The target was a bacterial VOC domain-containing protein.

Target sequence: MHKVEHIGIAVKDLASANELFSKLLHTKPYKTETVESEAVSTSFFAVGDTKIELLEATAPDSAIAKFIEKRGEGIHHIA

Starting antibody Fv, with heavy (H:) and light (L:) chains each numbered sequentially: VH: QVQLQHSGGGLEQPGGSLRISCAASGFTIIDYFMSWVRQAPGKGLQWVSTIKVRSGITHYADSVRGRFTVSRDTSKNMVYLQMNSLRVEDTALYYCVKWDVGNNFWGQGTLVTVSS VL: DIQMTQSPATLSVSPGETVTLSCRASQSVDDYLAWYRHKAGQAPMILVSGASNRASGAPARFSGSGYGTEFTLTITSLQSEDFAVYYCLQSKGIPYTFGQGTKVEVK

Folding the sequences together gives this model.
């Protein structure tokens, strides 16, 4: 396999992370959404053929909140 | 250790306003969700509101949405509940809660009474 | 909204007995289920989170089980401080909702 198609990154604050990644990648998120059933808000960046998804927990029961509590911010999943 | 100290409770008339406060010590609130839960006399527990302190994301029960505002001051390590357009059914003991993944810690509560 | 129904409403028991309390959700809450003990004049105390994980500081006599819509709290060898009201709480979806409570009282 010569590429990573999708990287999900858990962040504490989506607004701050969007600002940081916009500067790093020289592009803005092409989509931002809130998924209430999963208690997350997400932003998506396209970097070539790769999607970078930033995920913020919006409620304490989120899998992202559990991840950050245990591991801190970081890569949550790769596909 | 962890403490949540309440203030600002009291008596108001219907239609009035009141702000209740929760001062946290033993931890820094910025890393957590903070919630308000209430218990009306003779009733069970009812979730009222939650704030993600870092980002300011808020959630409200339907019975209070549009009337109550949860907020925080991270420099003072405090959480607030601004209660407007008060109704008799808002009479309750209001708990401030450190609402963490897998655990939470409750203050002792402050009484809000709404009566004419 | 997800409704939580607790049973029994009241349980009369003696110290030292083992009891089981039930909580039923109107739709699946997976394992997003917590149990609380609420003694009169005190703040509620979390006993179990994630349906089966005993909370830090909760006595070992408390255990939870269940997944989806059916949950139980078991209290082995009841102590004097266990005569209280018990609540389950679902946190799968906002609004978060408590059951109506089970009162455990001395026989």
């Amino acid at each position: 396999m010569h590429k990573v198609e999708h990287i999900g990154i858990a962040v504490k604050d989506l607004a701050s992370a969007n600002e940081l990644f916009s500067k790093l990648l020289h592009t803005k998120p092409y989509k931002t959404e809130t998924v209430e059933s999963e208690a997350v808000s997400t932003s998506f960046f396209a970097v070539g053929d790769t999607k970078i998804e930033l995920l913020e927990a919006t409620a304490p029961d989120s899998a992202i909140a559990k991840f950050i509590e245990k591991r801190g911010e970081g890569i949550h999943h790769i596909a | 250790q962890v403490q949540l100290q309440h203030s600002g409770g009291g008596l108001e008339q219907p239609g009035g306003s009141l702000r209740i406060s929760c001062a946290a010590s033993g931890f820094t609130i910025i890393d957590y969700f903070m919630s308000w839960v209430r218990q009306a006399p003779g009733k069970g527990l009812q979730w009222v509101s939650t704030i993600k302190v870092r980002s300011g994301i808020t959630h409200y029960a339907d019975s209070v949405r549009g009337r109550f505002t949860v907020s925080r001051d991270t420099s003072k390590n405090m959480v607030y509940l601004q209660m407007n357009s008060l109704r008799v059914e808002d009479t309750a003991l209001y708990y401030c809660v450190k609402w963490d993944v897998g655990n939470n810690f409750w203050g002792q509560g402050t009484l809000v009474t709404v009566s004419s | 909204d997800i409704q939580m129904t607790q049973s029994p409403a009241t349980l009369s028991v003696s110290p030292g007995e083992t009891v089981t309390l039930s909580c039923r959700a109107s739709q699946s809450v997976d394992d997003y289920l917590a149990w609380y003990r609420h003694k009169a004049g005190q703040a509620p105390m979390i006993l179990v989170s994630g349906a089966s994980n005993r909370a830090s500081g909760a006595p070992a006599r408390f255990s939870g089980s269940g997944y989806g819509t059916e949950f139980t709290l078991t209290i082995t060898s009841l102590q004097s401080e266990d005569f209280a009201v018990y609540y389950c709480l679902q946190s799968k979806g906002i609004p978060y909702t408590f059951g109506q409570g089970t009162k455990v009282e001395v026989k």

All structures and binding effects described here came from computation, not measurement.

## Trial 1: H:F33L

The CDR-H1 mutation H:F33L was predicted to destabilize the complex severely. The phenylalanine had rested against T58, A59 and P60 in a target loop, and with leucine the antibody could not be placed reliably. A smaller, branched side chain probably could not replace the broad face of the ring. The starting design was kept.

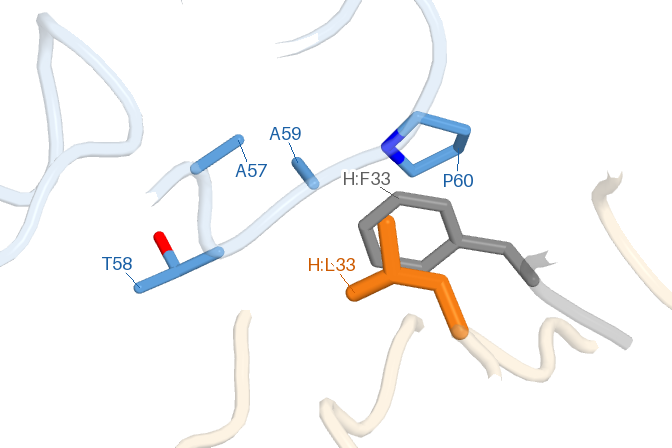
H:F33L beside target A57, T58, A59 and P60, with the old side chain gray, the new one orange and target residues blue. Each close-up shows one of several predicted models, with close polar atoms joined by dashes; the text counts only contacts that most of the models share.

## Trial 2: L:Y96F

Predicted binding improved with L:Y96F in CDR-L3. Tyrosine had only grazed target A59 and P60, whereas phenylalanine packed against P60. Elsewhere, H:W99 gained a hydrogen bond to target D61, while L:Y32 lost its packing there. Removing the polar hydroxyl may have let the ring settle against the nonpolar proline. This became the best design so far.

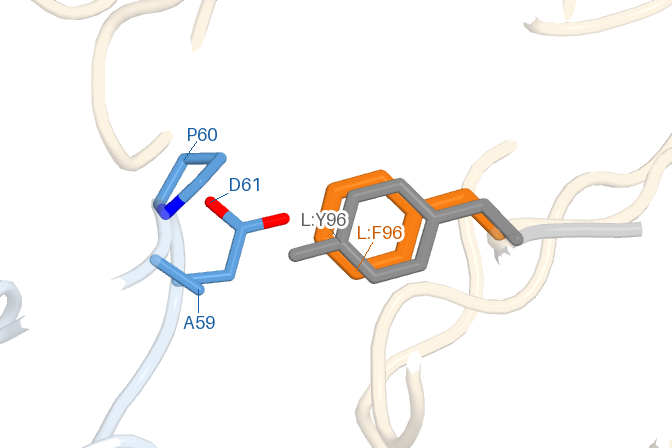
L:Y96F with target A59, P60 and D61.

## Trial 3: H:F33Y, H:S55R, H:D100Y, L:S91G

Together, H:F33Y, H:S55R, H:D100Y and L:S91G were expected to hurt badly. The antibody shifted, and several new contacts looked attractive: H:Y33 hydrogen-bonded to the backbone of target A59, H:R55 formed a salt bridge with target E56, and H:Y100 lay against target E69.

However, glycine removed the hydrogen bond from L:S91 to target D61, and H:K52 lost its bond to the backbone of target K12. These losses may have outweighed the gains, though no single mutation could be blamed. The set was discarded.

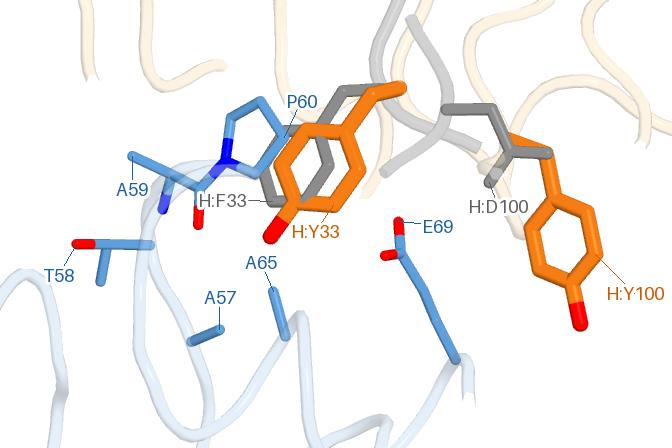
H:F33Y and H:D100Y with target A57 to P60, A65 and E69.

## Trial 4: H:F33W

H:F33W was predicted to stabilize the complex. Tryptophan preserved the packing against target T58, A59 and P60 and extended it to A57 in the adjoining strand, although H:K52 stopped packing against target E56. Considered alongside leucine, this suggested that the site rewarded a wide aromatic surface. The mutation joined L:Y96F in the best design so far.

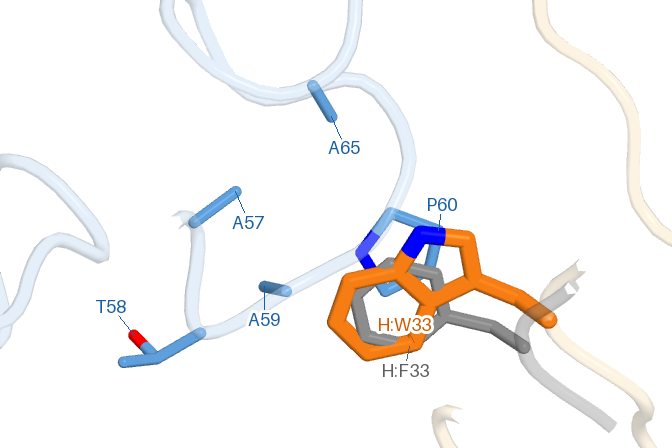
H:F33W with target A57 to P60 and A65.

## Trial 5: H:T50G

In CDR-H2, H:T50G reduced predicted binding. Threonine had packed against target P60, but glycine made no lasting contact, and H:W33 no longer reached target A57. The threonine probably both filled space beside the proline and helped position the tryptophan. It was retained.

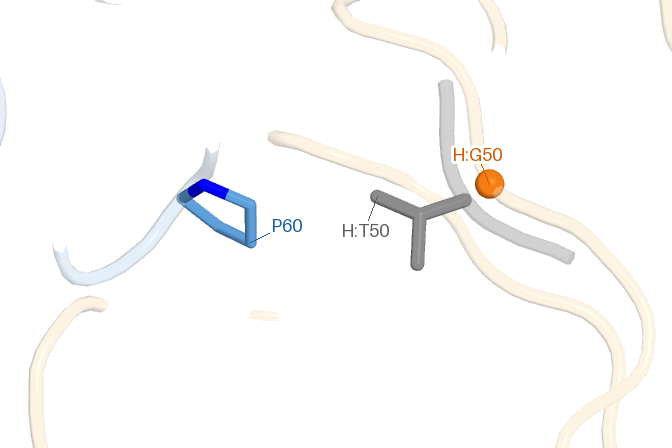
H:T50G next to target P60.

## Trial 6: H:R54D

The charge reversal H:R54D was predicted to be strongly deleterious. Arginine had packed against target K12 and D13 despite sharing the lysine's positive charge. Aspartate gave up that packing and put a negative charge near D13, while H:K52 lost its hydrogen bond to the backbone of target A57. With opposite charges adjacent on the target, the reversal apparently traded one repulsion for another and sacrificed a long side chain. Arginine stayed.

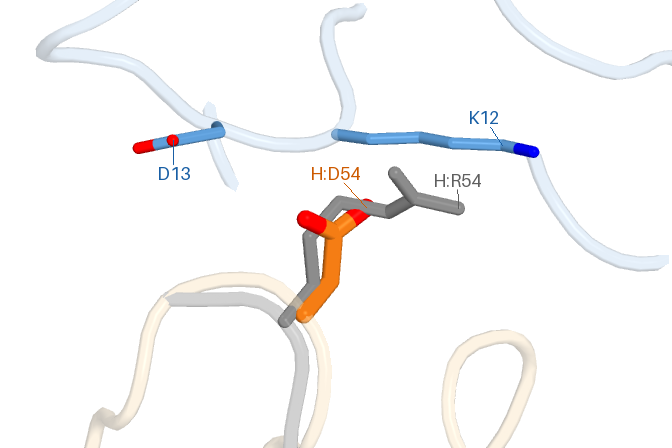
H:R54D with target K12 and D13.

## Trial 7: H:T50D, H:I57V, L:S91L, L:F96W

Predicted binding fell sharply with H:T50D, H:I57V, L:S91L and L:F96W. Beforehand, H:T50 and L:F96 had contacted target P60, H:I57 had leaned on target T58, and L:S91 had hydrogen-bonded to target D61. The variant gave no dependable bound structure. Added charge and bulk around the target loop were plausible causes, but their effects could not be separated. None of the mutations was kept.

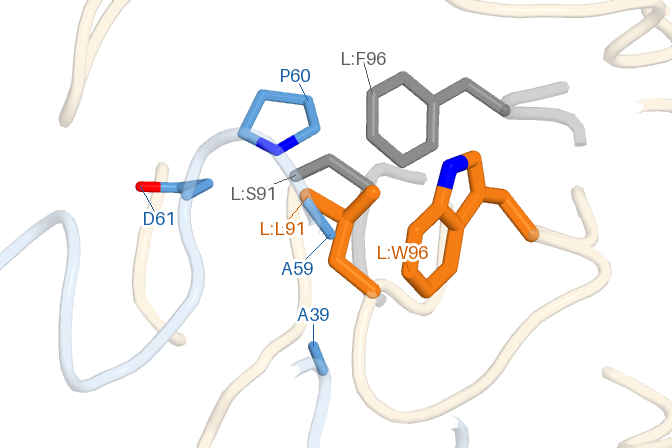
L:S91L and L:F96W with target A39, A59, P60 and D61.

## Trial 8: H:W33E

H:W33E was predicted to destabilize the complex greatly. Tryptophan had covered target A57 through P60, and no convincing binding arrangement emerged with glutamate. That stretch offered no positive side chain to offset the cost of burying an acid, which again suggested a need for a large aromatic group. The best design so far kept its tryptophan.

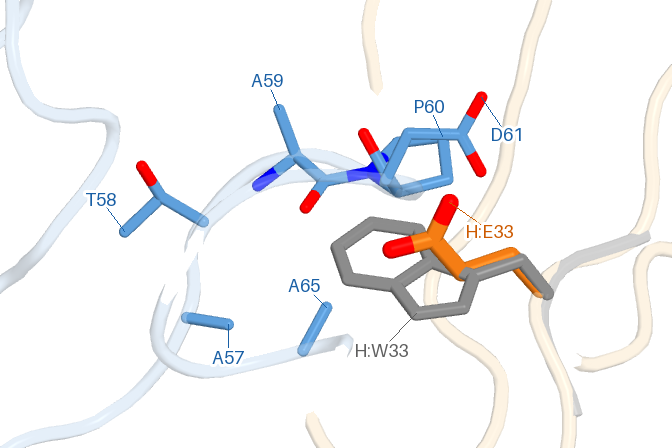
H:W33E, laid onto the earlier design's pose, with target A57 to D61 and A65.

## Trial 9: H:T50M

The mutation H:T50M was expected to hurt. Methionine packed against target P60 as threonine had, but H:W33 lost contact with target A57 and L:S91 lost its packing against target D61. The longer side chain may have crowded its neighbors. Since glycine had also fared worse, threonine seemed a good size for this space, and it remained.

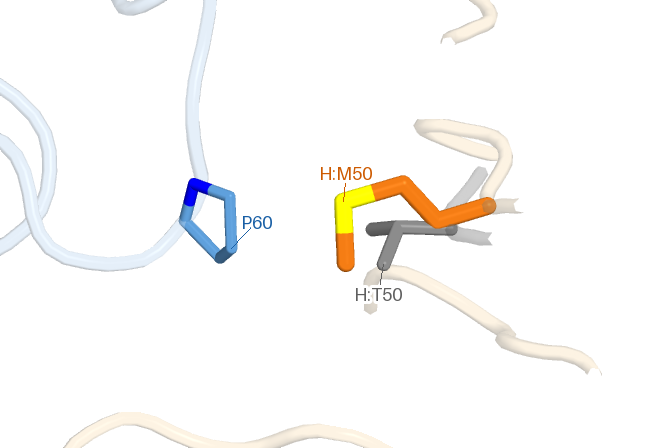
H:T50M next to target P60.

## Trial 10: H:T50G, H:I57V, L:Y32F, L:F96S

Combining H:T50G, H:I57V, L:Y32F and L:F96S was predicted to be highly deleterious. Each mutation trimmed a side chain that had touched the target: H:T50 and L:F96 at P60, H:I57 at T58, and L:Y32 at K66. The resulting model was too uncertain to show new contacts. Stripping the packing around P60 was a likely contributor, though only H:T50G had been tested alone. The combination was dropped.

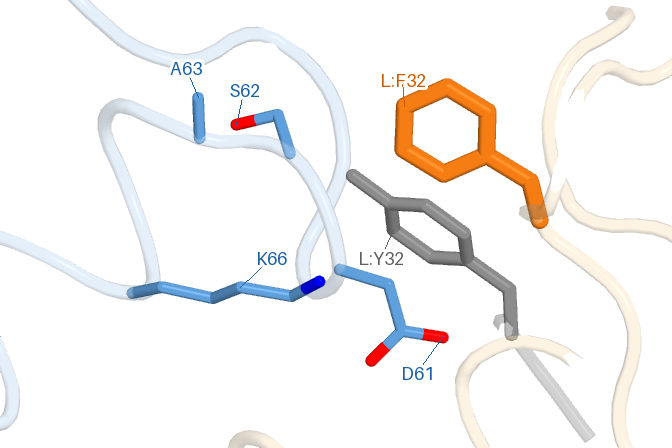
L:Y32F with target D61, S62, A63 and K66.

## Trial 11: H:D100K, H:N104Q, L:V29I, L:G93L

As a group, H:D100K, H:N104Q, L:V29I and L:G93L were predicted to be beneficial. In CDR-H3, H:D100 had held a negative charge close to E69 on a target helix, whereas lysine packed against that glutamate and formed a salt bridge with it. L:L93 just brushed target S37, and positions H:104 and L:29 made no persistent target contact before or after.

Turning repulsion into attraction was the most plausible explanation, although the lysine was not tested separately. All four mutations entered the best design so far.

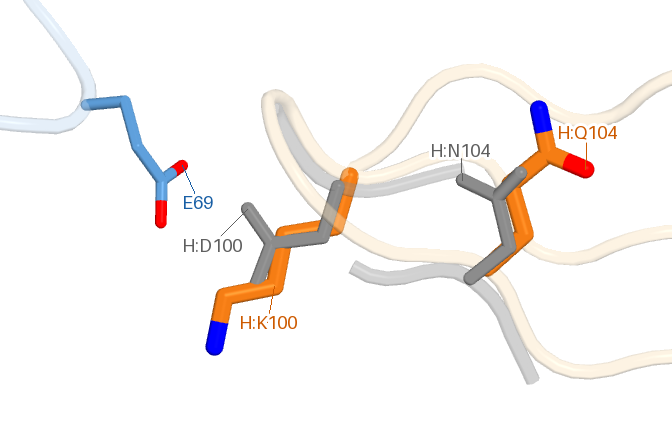
H:D100K and H:N104Q with target E69.

## Trial 12: H:T58K

Predicted binding was essentially unchanged by H:T58K. Neither threonine nor lysine at this CDR-H2 position engaged the target consistently, so the added charge presumably had no partner. The mutation was not adopted.

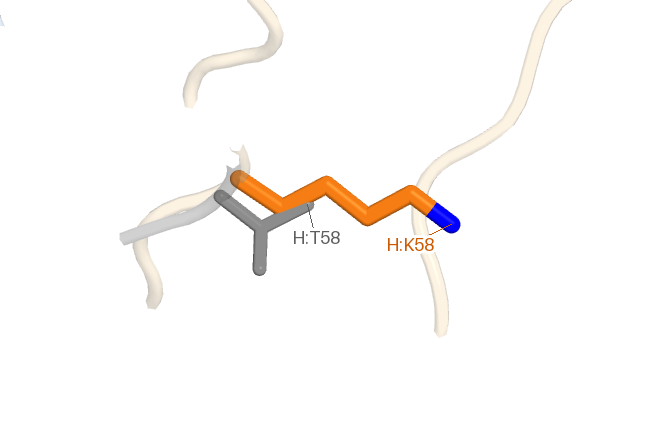
H:T58K, with no target residue near enough to draw.

## Trial 13: H:S55K, H:G102R, L:D31I, L:L93F

The set H:S55K, H:G102R, L:D31I and L:L93F was expected to hurt substantially. H:K55 replaced serine's hydrogen bond to target E56 with salt bridges to target D13 and E56. H:R102 only skimmed target E69, and both light-chain positions lost their faint contacts.

Meanwhile, H:K100 lost its salt bridge to target E69, and H:V101 gained a backbone hydrogen bond to E69 but stopped packing against target A65. Disturbing CDR-H3 may have cost more than the new salt bridges supplied. The set was rejected.

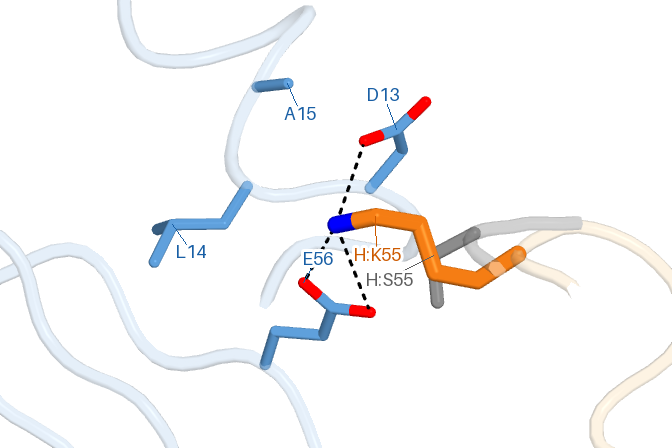
H:S55K with target D13, L14, A15 and E56.

## Trial 14: H:N103D

H:N103D was predicted to be roughly neutral. This CDR-H3 position had no stable target contact as either asparagine or aspartate. A salt bridge appeared between L:D31 and target K66, and the contacts did not explain why it brought no clear benefit. The best design so far stood.

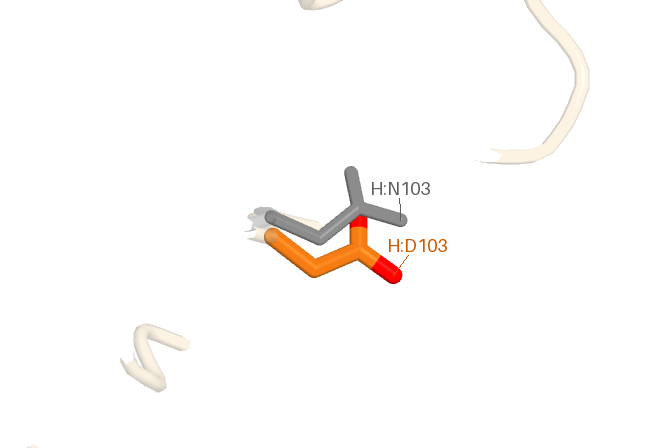
H:N103D, with no target residue within drawing range.

## Trial 15: L:D30E

The CDR-L1 mutation L:D30E was expected to make little difference. Glutamate kept the charge and added one methylene group, but like aspartate it found no steady partner on the target. It was not carried forward.

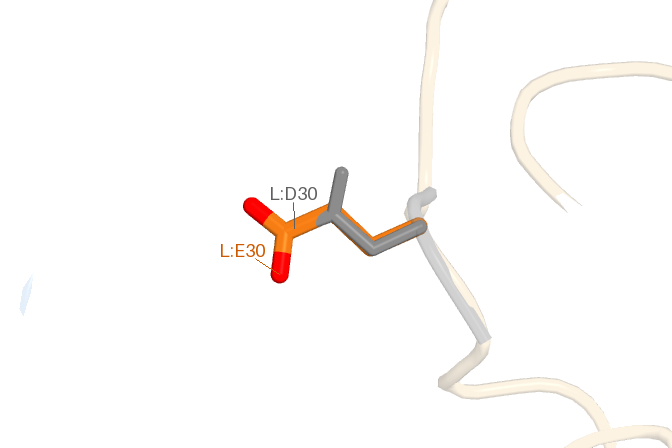
L:D30E, with no target residue close enough to show.

## Trial 16: L:D31E, L:Y32H, L:S91A, L:L93D

Predicted binding was reduced by L:D31E, L:Y32H, L:S91A and L:L93D. L:E31 turned a marginal contact with target K66 into a salt bridge, but L:H32 packed only against target D61, where tyrosine had also covered K66. Alanine lacked the hydroxyl through which L:S91 had bonded to D61. L:D93 lost the slight contact with target S37, and H:V101 no longer packed against target A65.

An extra salt bridge apparently could not repay the lost packing and hydrogen bond, though individual effects were unresolved. These mutations were left out.

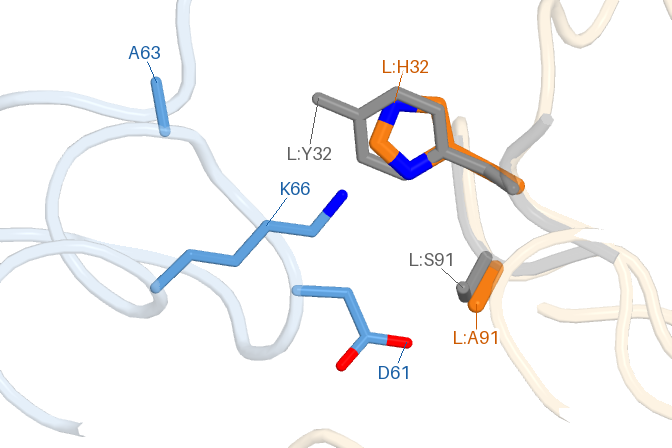
L:Y32H and L:S91A with target D61, A63 and K66.

## The final design

The overall best design came from trial 11 and carried H:F33W, H:D100K, H:N104Q, L:V29I, L:G93L and L:Y96F. Its predicted binding was greatly improved over the start, and its interface was modelled with confidence.

Final sequence: VH: QVQLQHSGGGLEQPGGSLRISCAASGFTIIDYWMSWVRQAPGKGLQWVSTIKVRSGITHYADSVRGRFTVSRDTSKNMVYLQMNSLRVEDTALYYCVKWKVGNQFWGQGTLVTVSS VL: DIQMTQSPATLSVSPGETVTLSCRASQSIDDYLAWYRHKAGQAPMILVSGASNRASGAPARFSGSGYGTEFTLTITSLQSEDFAVYYCLQSKLIPFTFGQGTKVEVK

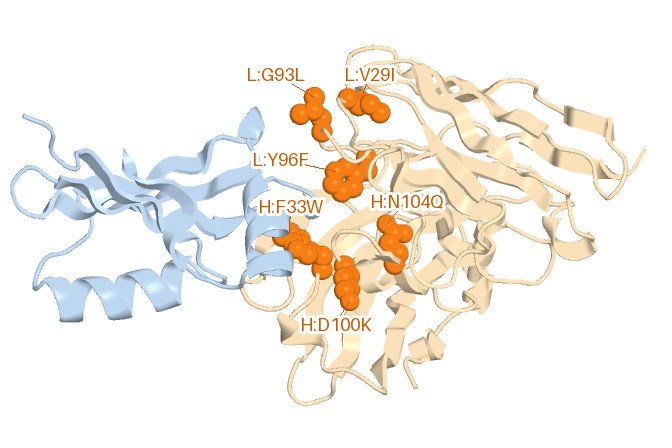
The final complex, with the target pale blue, the antibody pale orange and side chains that differ from the start as orange spheres.

## What the predictions favored

The predictions favored a close fit around the target's A57 to D61 segment. The clearest preferences were a broad aromatic at H:33, with tryptophan the best tried, a compact threonine at H:50, and phenylalanine over tyrosine at L:96, all meeting target P60. Target D61 took hydrogen bonds from H:W99 and L:S91. Every variant that replaced this serine fared worse, though always alongside other mutations.

In CDR-H2, the favored design kept H:K52 and H:S55 as polar partners for target E56, H:I57 and H:H59 at target T58, and the long H:R54 against target K12 and D13. On the target helix, it placed nonpolar H:V101 across A65, K66 and E69, aromatic L:Y32 against K66, and positive H:K100 opposite E69, a choice supported only as part of a group.

The predictions argued against leucine or glutamate at H:33, glycine or methionine at H:50, and aspartate at H:54. Single mutations at positions out of contact with the target changed little, and variants that gained salt bridges while giving up established packing and hydrogen bonds were expected to bind less well.